A protein surface that mixes oily and polar groups poses an awkward problem: a binder has to cover the hydrophobic side chains without burying the polar ones unpartnered. The site here, on a DUF2249 domain-containing protein from Terasakiella, is such a mixture, with prolines and aromatic rings lying among histidines, a glutamine and a lysine. The binder is an antibody Fv, with its heavy and light chains each numbered sequentially.

Target: MTIKANNNYPCDGKIPEGWDLPELKDRVEIKDNCVFADLTGLSAPTPMVGTLKILEQLSTEQHFEGLYPHSPIQLFPHLNENGWSWEVLEKTPKGVTLKIFKESKTA

Starting design: VH: EVQLQQSGVELVRAGSSVKMSCKASGYDVTESSTNWVKQRPGQGLEWIGYNFPVLGTTTYNEKFKGKTTLTVDKSSNTAYMQLRSLTSEDSAVYFCARYDDSSFDIDLEYWGQGTTLTVSS VL: DIQMTQIPSSLSASLGDRVSISCRASQDLGYGHNWYQQKPDGTIKLLIYFTDDLVSGVPSRFSGSGSGTDYSLTISNLEQEDIATYFCQQNKVFPLTFGGGTKLEIK

This is the structural model for those sequences.
Amino acid sequence: MTIKANNNYPCDGKIPEGWDLPELKDRVEIKDNCVFADLTGLSAPTPMVGTLKILEQLSTEQHFEGLYPHSPIQLFPHLNENGWSWEVLEKTPKGVTLKIFKESKTA
Amino acid sequence: EVQLQQSGVELVRAGSSVKMSCKASGYDVTESSTNWVKQRPGQGLEWIGYNFPVLGTTTYNEKFKGKTTLTVDKSSNTAYMQLRSLTSEDSAVYFCARYDDSSFDIDLEYWGQGTTLTVSS
Amino acid sequence: DIQMTQIPSSLSASLGDRVSISCRASQDLGYGHNWYQQKPDGTIKLLIYFTDDLVSGVPSRFSGSGSGTDYSLTISNLEQEDIATYFCQQNKVFPLTFGGGTKLEIK
């Protein structure tokens, strides 16, 4: 796994360097401080590997929103190991939208 | 069809080592996590650790660090757990398990049938 | 490590009954809470993940609920096949930890 620090992610909405994830082509959208990915229709291990690679490229002001076809049961302890927080934005029979972010220092 | 077939009953002497197998079929063992769980007779479940080859990670419960080694052989599509310096406390049923998050069917966390280990003095 | 306290340790009920099993965690789990069933022959399967998501093929008489540190499994309209030991589990942080189990018998 070749995951890089997110110090290469500018706040101008450009795709960060190292996001050459061919399996995620056309699935990632960046707007303001939100990086969104539609991970539905992908098979293991791509949703997890792709999520972790995107997270390594995020700046501290950015957050990730992932649309998963079902609740990503294996993802959570990896998020915790890497200091990520998460929040379920939407949970429907069609999928789960998960917000992944770093906690603010002003807490 | 996903299946995990574990090696059978193991009878070993205290102080020796044992290596148990967990042969996967229906999926590539390197593209999922293989979890290992211990259950002593009449007791609960205790997570030993997991190996997730595509992430390059092996994570151990601290209680089993030094006692266990988890490996995967891609050519035989088999995960292995080695236990060393065996004592009677290691006598238990050991399970391997994997979660399948592919496609539309999320109900497919699969468990092997268990390997019964008996350690004799 | 997150401690998982499961109550009761054993339970005896009649066919058709509604039963509930309690699971308390030593810290907030978010959605990282699951339920497992171990049949008398030793086979184990996941019943409920992500707190309240029912695994496909599991009867709808099983349900999960809870938040924070308090979670429960409910079985309505108890059937003979429900004779098993039930374990709660957290998967928010490593090491993954299980509750002590609840042995369900039908009289």
């Amino acid at each position: 796994m070749t995951i890089k620090a997110n110090n290469n992610y500018p706040c101008d909405g450009k795709i960060p360097e190292g996001w050459d994830l061919p399996e995620l082509k056309d699935r990632v959208e960046i707007k303001d401080n939100c990086v969104f990915a539609d991970l539905t229709g992908l098979s293991a291990p791509t949703p997890m590997v792709g999520t972790l690679k995107i997270l390594e490229q995020l700046s501290t002001e950015q957050h990730f929103e992932g649309l998963y076809p079902h609740s990503p049961i294996q993802l959570f302890p990896h998020l915790n190991e890497n200091g990520w927080s998460w929040e379920v934005l939407e949970k429907t029979p069609k999928g789960v939208t998960l917000k992944i972010f770093k906690e603010s220092k002003t807490a | 069809e996903v299946q995990l077939q574990q090696s059978g009953v193991e009878l070993v002497r205290a102080g020796s080592s044992v290596k148990m197998s967990c042969k996967a079929s229906g999926y590539d063992v390197t593209e999922s996590s293989t979890n290992w769980v211990k259950q002593r007779p009449g007791q609960g479940l205790e997570w030993i650790g997991y190996n997730f080859p595509v992430l390059g990670t092996t994570t151990y419960n601290e209680k089993f660090k030094g006692k266990t080694t988890l490996t995967v052989d891609k050519s035989s599509n088999t995960a292995y757990m080695q236990l060393r310096s065996l004592t009677s406390e290691d006598s238990a049923v050991y399970f391997c398990a994997r979660y399948d998050d592919s496609s539309f069917d999320i109900d497919l966390e699969y468990w092997g049938q268990g390997t019964t280990l008996t350690v004799s003095s | 490590d997150i401690q998982m306290t499961q109550i009761p340790s054993s339970l005896s009920a009649s066919l058709g009954d509604r039963v509930s099993i309690s699971c308390r965690a030593s810290q907030d789990l978010g959605y990282g809470h699951n339920w497992y069933q171990q049949k008398p022959d030793g086979t184990i399967k996941l019943l409920i993940y992500f707190t309240d998501d029912l695994v496909s093929g599991v009867p709808s008489r099983f349900s999960g609920s809870g938040s924070g540190t308090d979670y429960s499994l409910t079985i309505s309209n108890l059937e003979q096949e429900d004779i098993a030991t039930y374990f709660c589990q957290q998967n928010k942080v490593f090491p993954l930890t299980f509750g002590g189990g609840t042995k369900l018998e039908i009289k």

All structures and effects described here are computed, with each outcome resting on how a model rates the predicted interface, and nothing is measured.

At the start, the heavy chain lies over the target's P45, M48, H70, Q74 and H78. The light chain covers I73, F76, P77, W86 and V88, and forms salt bridges to K91. Each round makes one or more swaps in the best design so far and is compared with it.

Round 1. What does light N91→T do? This CDR-L3 asparagine rests against the target's I73 and hydrogen-bonds to its backbone.

Prediction: The design ranks about the same, and the swap is dropped. The shorter threonine loses the hydrogen bond and only grazes I73, F76 and P77, which suggests that the bond contributes little here.

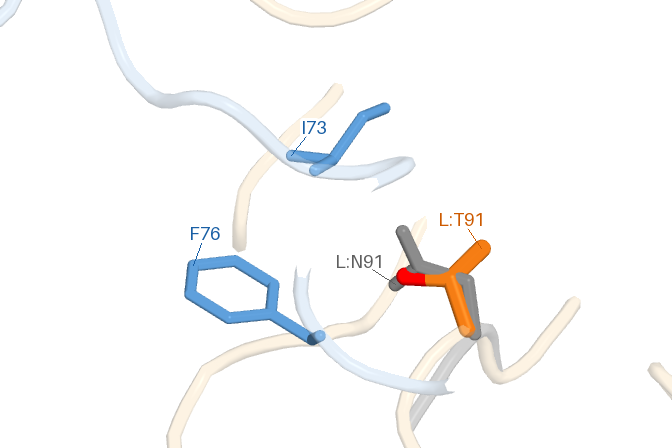
Light N91→T beside target I73 and F76, with the old side chain gray, the new one orange and the target's residues blue. The close-ups each come from a single predicted structure, whose polar contacts are dashed; the discussion ignores those that don't recur across predictions.

Round 2. What about heavy F104→V, in CDR-H3, where the phenylalanine only brushes the target's H70?

Prediction: The modelled interaction gets stronger, and the swap is kept. Valine itself just skims L42 and S43, but nearby heavy D101 now packs on P72 and hydrogen-bonds to the backbone of I73 and Q74. Light-chain contacts with N80, V88 and K91 drop away. Removing a bulky, underused ring may let the loop settle against the target.

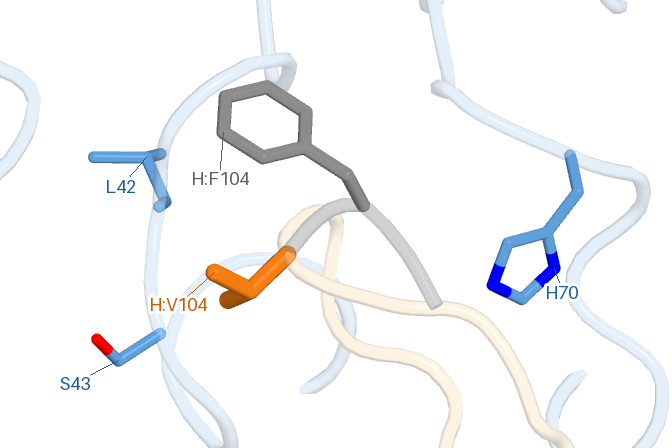
Heavy F104→V with target L42, S43 and H70.

Round 3. Heavy L108, further along CDR-H3, packs against the target's H70. How does L108→F compare?

Prediction: It ranks lower, so leucine stays. The ring keeps H70 and reaches I73 as well, so the contacts offer no clear reason for the drop.

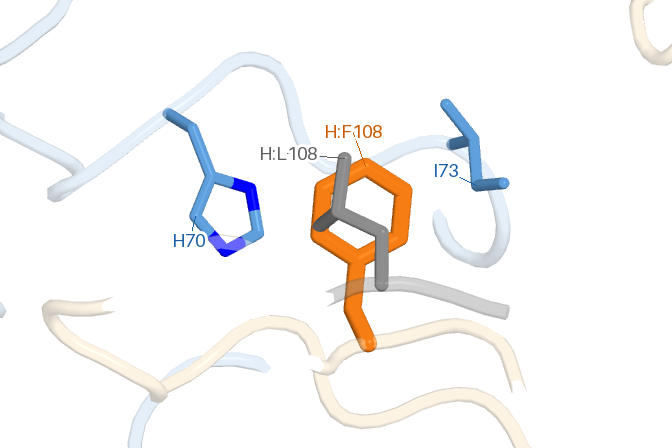
Heavy L108→F with target H70 and I73.

Round 4. What happens with heavy D100→E? The aspartate, also in CDR-H3, sits at the fringe of the target's A44 and H70.

Prediction: The ranking holds about level, and aspartate stays. Glutamate's extra carbon lets it lie against A44, but its charge finds no partner, which may be why the reach adds nothing.

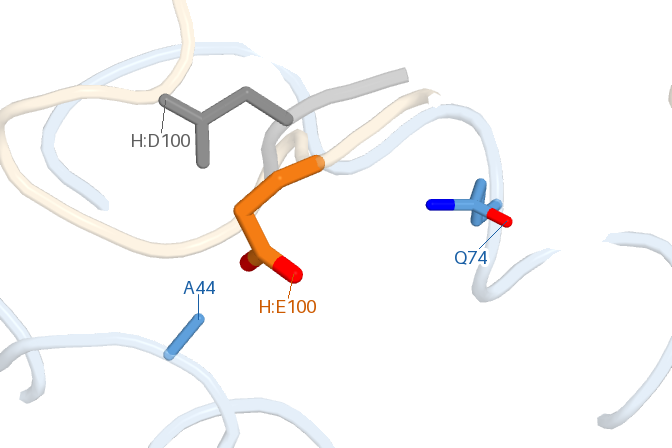
Heavy D100→E with target A44 and Q74.

Round 5. Light L29, in CDR-L1, has no lasting contact with the target. What does L29→A do?

Prediction: The swap is predicted to weaken binding and is discarded. Alanine does not reach the target either. The light chain regains its contacts with N80, V88 and K91, while heavy D101 loses its bond to the Q74 backbone. Leucine may support the loop from within, making the effect indirect.

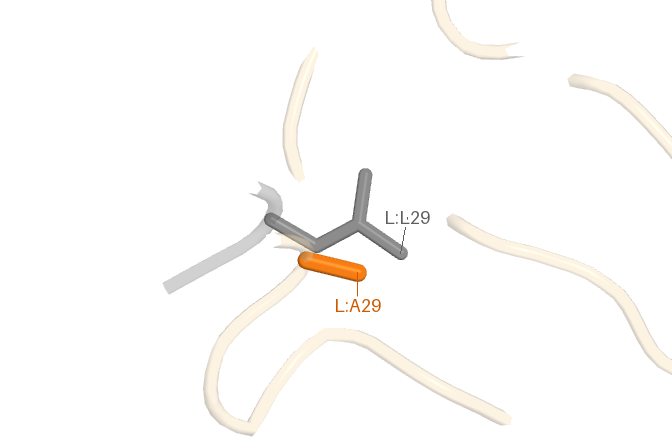
Light L29→A, with no target residue near enough to draw.

Round 6. Heavy Y99, in CDR-H3, lies against the target's I73 and Q74. What comes of removing its hydroxyl with Y99→F?

Prediction: There is no real change in rank, and tyrosine stays. The ring still covers Q74 but leaves I73, and heavy D101 loses its bond to the I73 backbone. The hydroxyl appears dispensable.

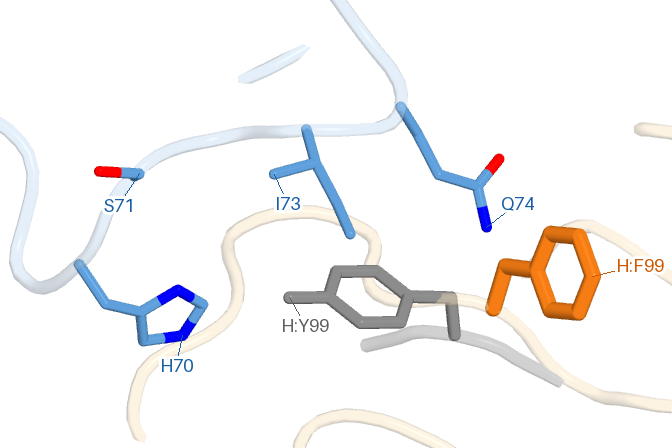
Heavy Y99→F with target H70, S71, I73 and Q74.

Round 7. How does the combination heavy S33→R / light G30→T / light L96→Y fare? The serine hydrogen-bonds to the target's Q74, the glycine is marginally in touch with W86, and the leucine packs on P77.

Prediction: This design is predicted to bind worse and is set aside. The binder shifts on the target. Arginine packs against P77 and H78 and hydrogen-bonds to H78, which heavy Y50 no longer holds. Threonine grazes W86 and V88, and the new tyrosine is only loosely against P77 and N80. Larger side chains may crowd the area around P77, though no single swap can be blamed.

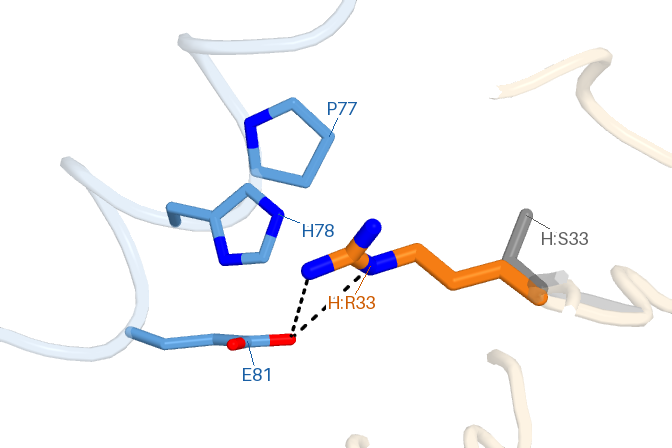
Heavy S33→R with target P77, H78 and E81, the old binder laid onto the new pose.

Round 8. Light F50, in CDR-L2, spans the target's S71, F76 and V88. What is the effect of F50→I?

Prediction: The modelled interaction gets weaker, so phenylalanine remains. Isoleucine keeps S71 and F76 but trades V88 for K91. Hydrogen bonds from light D53 to S71 and from heavy D101 to the I73 backbone also disappear. A flat ring probably covers this patch better than a branched chain.

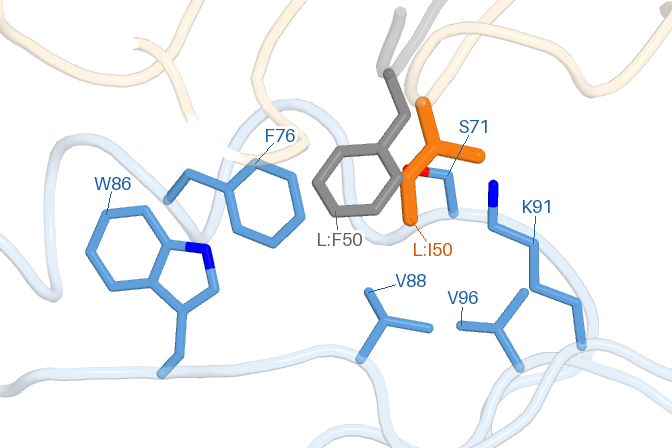
Light F50→I with target S71, F76, V88 and K91.

Round 9. What about heavy L108→Y / light D53→T / light N91→S? The leucine contacts the target's H70, the aspartate bonds to S71 and forms a salt bridge with K91, and the asparagine bonds to the I73 backbone.

Prediction: The design ranks much as before and is not adopted. Tyrosine has no steady contact, threonine keeps only a hydrogen bond to K91, and serine skims I73, F76 and P77. Meanwhile light Y31 gains V88, and light F50 gains K91 and V96. That added packing may offset the losses.

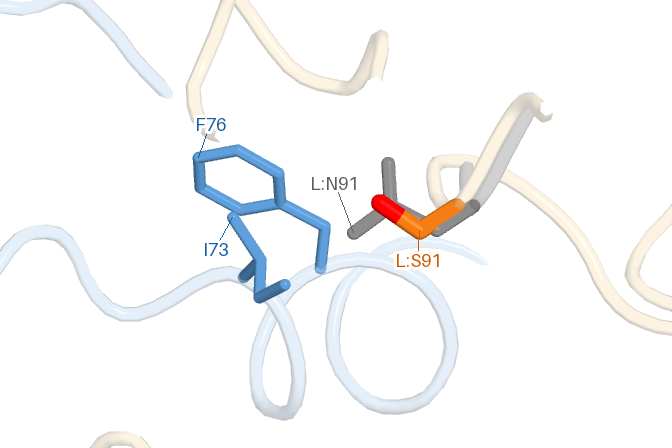
Light N91→S with target I73 and F76.

Round 10. What happens with heavy F52→I / light F50→I / light F94→Y? The first ring covers the target's P45 and M48, the second S71, F76 and V88, and the third P77, H78 and E81.

Prediction: This variant ranks far lower and is dropped. The model cannot place it reliably on the target, so there are no new contacts to read. Light F50→I was unfavorable alone, but the shares of the other swaps are unknown.

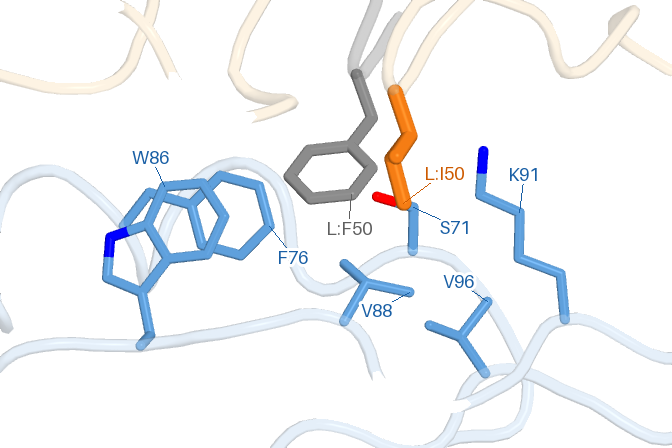
Light F50→I with target S71, F76, V88 and K91.

Round 11. How does heavy F52→Y / heavy D101→L / light N34→L compare? The phenylalanine sits on the target's P45 and M48, the aspartate packs on P72 and Q74 and bonds to the I73 and Q74 backbone, and the asparagine touches I73.

Prediction: The rank is essentially unchanged, and none of the swaps is kept. Tyrosine preserves the ring's contacts, and both leucines pack against I73. Heavy V104 also reaches P69, and light Y31 reaches F76 and V88. Hydrophobic contact may be compensating for the aspartate's lost hydrogen bonds.

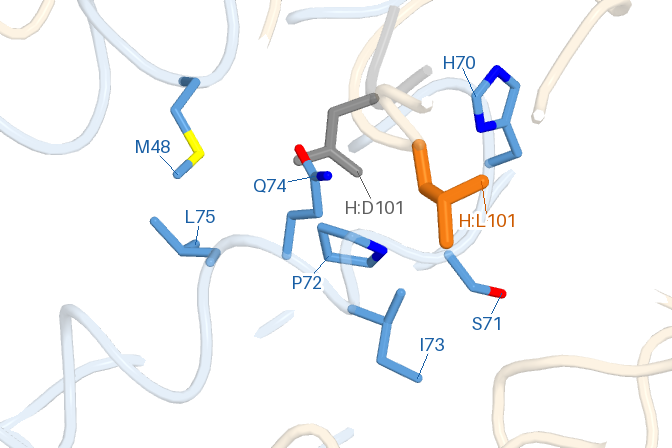
Heavy D101→L with target P72, I73, Q74 and their neighbors.

Round 12. What does light L29→I do, replacing a leucine that has no steady target contact with its isomer?

Prediction: The design is predicted to bind worse, and leucine stays. Isoleucine also stays clear of the target, while light Y31 picks up V88 and light V93 picks up N80. The contacts do not explain the loss. Since alanine ranked lower too, the loop may depend on leucine's particular shape.

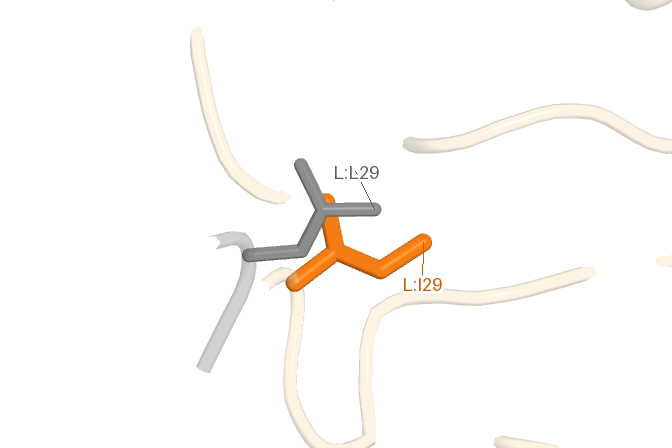
Light L29→I, with no target residue near enough to draw.

Round 13. Heavy S102, in CDR-H3, lies against the target's S43 and A44, and its backbone hydrogen-bonds to H70. What follows from S102→T?

Prediction: The two designs rank about equally, so serine stays. Threonine exchanges those contacts for packing on P47, and heavy D101 loses its bond to the I73 backbone. This looks like a rearrangement with no net benefit.

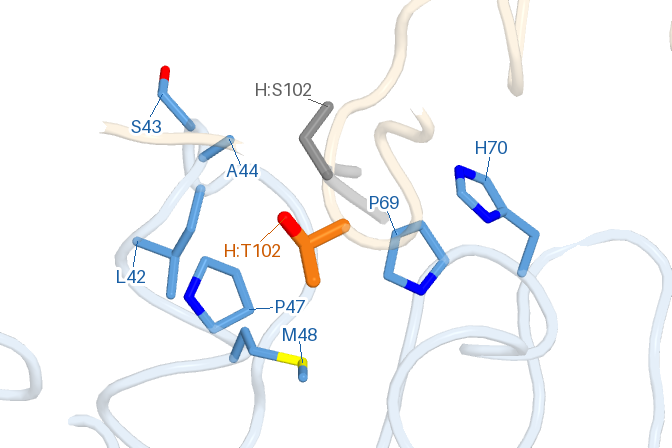
Heavy S102→T with target S43, A44, P47 and H70.

Round 14. Light G32, in CDR-L1, makes no steady contact with the target. What is the effect of G32→V?

Prediction: The modelled interaction gets much stronger, and the swap is carried forward. Valine packs against F76 and W86, while heavy Y50 gives up its packing on H78. Glycine has no side chain, so it probably left a gap beside these aromatic rings that a compact hydrophobic group can fill.

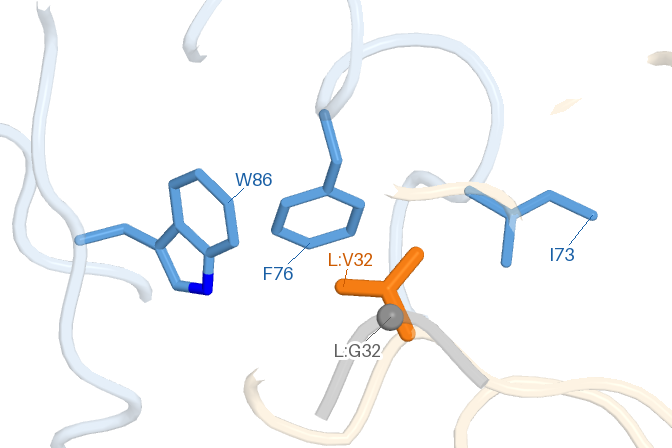
Light G32→V with target I73, F76 and W86.

Round 15. What about heavy E31→L, in CDR-H1, where glutamate rests on the target's P45?

Prediction: The ranking barely moves, and glutamate stays. Leucine makes the same contact, suggesting that the carbon part of either side chain is enough for this proline.

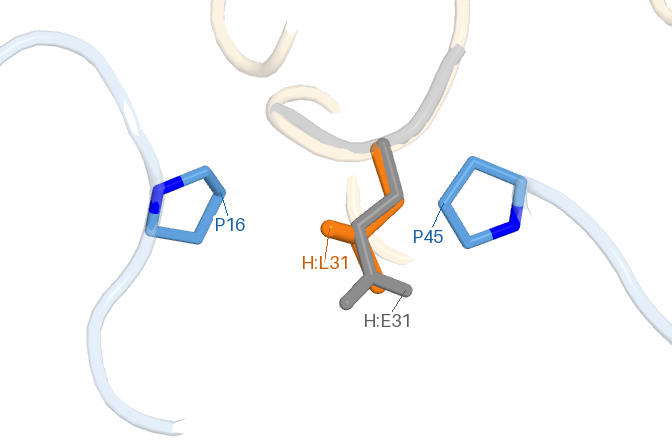
Heavy E31→L with target P16 and P45, the old binder laid onto the new pose.

Round 16. How does heavy Y99→F / heavy S102→A / light N91→T fare? The tyrosine packs on the target's I73 and Q74, with a backbone hydrogen bond to Q74. The serine contacts S43, A44 and P47 and bonds to the A44 backbone, and the asparagine bonds to the I73 backbone.

Prediction: Together the swaps are predicted to strengthen binding, and all are kept. Phenylalanine stays on Q74, threonine this time retains the I73 bond, and alanine sits loosely among L39, P47 and the stretch from Y68 to P72. Heavy D100 gains a hydrogen bond to H70, heavy S103 packs on S43, and heavy Y50 packs on H78 again. Hydrogen bonds from heavy S33 to Q74 and light D53 to S71 are lost.

CDR-H3 may be seating itself better. Heavy Y99→F and light N91→T were each neutral alone, but on earlier designs, so the credit cannot simply go to the alanine.

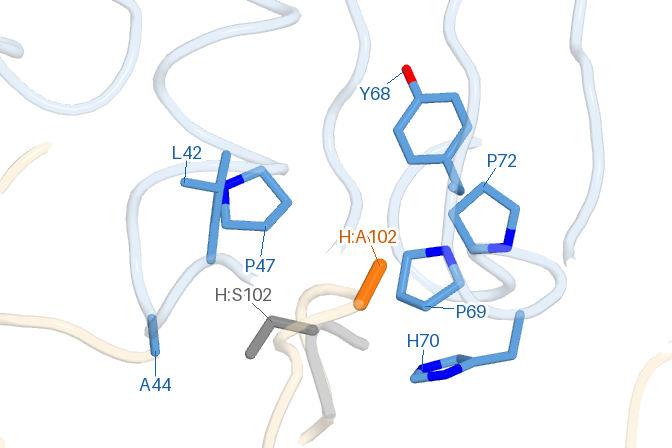
Heavy S102→A with target P47, Y68, P69, H70 and P72.

Round 17. Heavy L108 still packs on the target's H70. What does L108→F do in this setting?

Prediction: It ranks about the same, and leucine is retained. The ring contacts H70 as leucine did, and heavy F52 regains P45. The same swap ranked lower in round 3, so its effect seems to depend on the surrounding design.

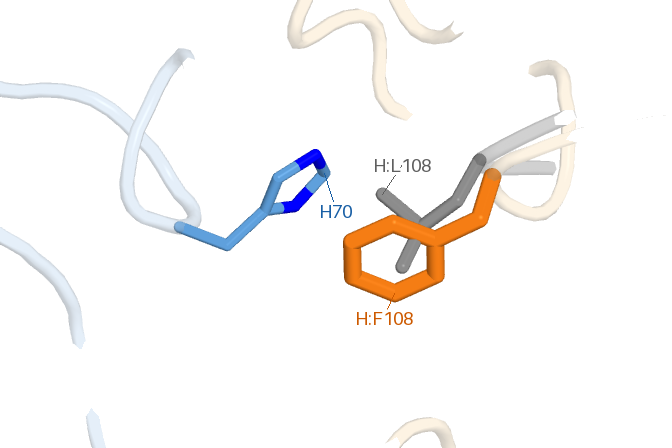
Heavy L108→F with target H70.

The best design overall is the one from round 16, carrying heavy Y99→F / S102→A / F104→V and light G32→V / N91→T. It ranks far higher than the start, and its interface is predicted with confidence.

Final design: VH: EVQLQQSGVELVRAGSSVKMSCKASGYDVTESSTNWVKQRPGQGLEWIGYNFPVLGTTTYNEKFKGKTTLTVDKSSNTAYMQLRSLTSEDSAVYFCARFDDASVDIDLEYWGQGTTLTVSS VL: DIQMTQIPSSLSASLGDRVSISCRASQDLGYVHNWYQQKPDGTIKLLIYFTDDLVSGVPSRFSGSGSGTDYSLTISNLEQEDIATYFCQQTKVFPLTFGGGTKLEIK

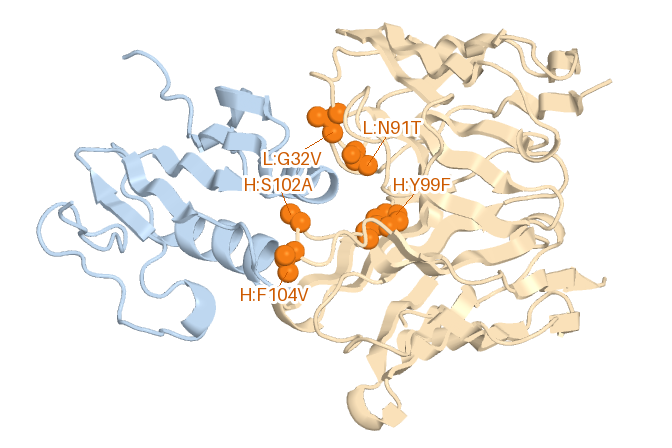
The whole final complex, with the target pale blue, the binder pale orange and the side chains that differ from the start as orange spheres.

So what does this target want? The predictions most clearly favor hydrophobic cover for its F76, W86 and V88: a compact valine at light 32 and an aromatic ring at light 50. In CDR-H3 they favor valine over phenylalanine at heavy 104, which in the final model packs on G41 and L42 and forms a backbone hydrogen bond with L42. Heavy F99, heavy A102 and light T91 are favored as a set.

The rest of the modelled interface uses heavy F52 and L55 on the target's hydrophobic stretch from M48 to L52, and light F94 and L96 on P77. Heavy Y50 hydrogen-bonds to H78, heavy D100 to H70 and light T91 to the I73 backbone, while the acidic light D52 and D53 pair with K91. Several polar contacts came and went at little apparent cost, so they look more negotiable than the packing on F76.

The predictions argue against shrinking or reshaping light L29, even though it makes no steady target contact, and against replacing the ring at light 50 with isoleucine. They also disfavor enlarging heavy 33, light 30 and light 96 together, or altering the phenylalanines at heavy 52, light 50 and light 94 all at once, and they show no gain from an aromatic residue at heavy 108.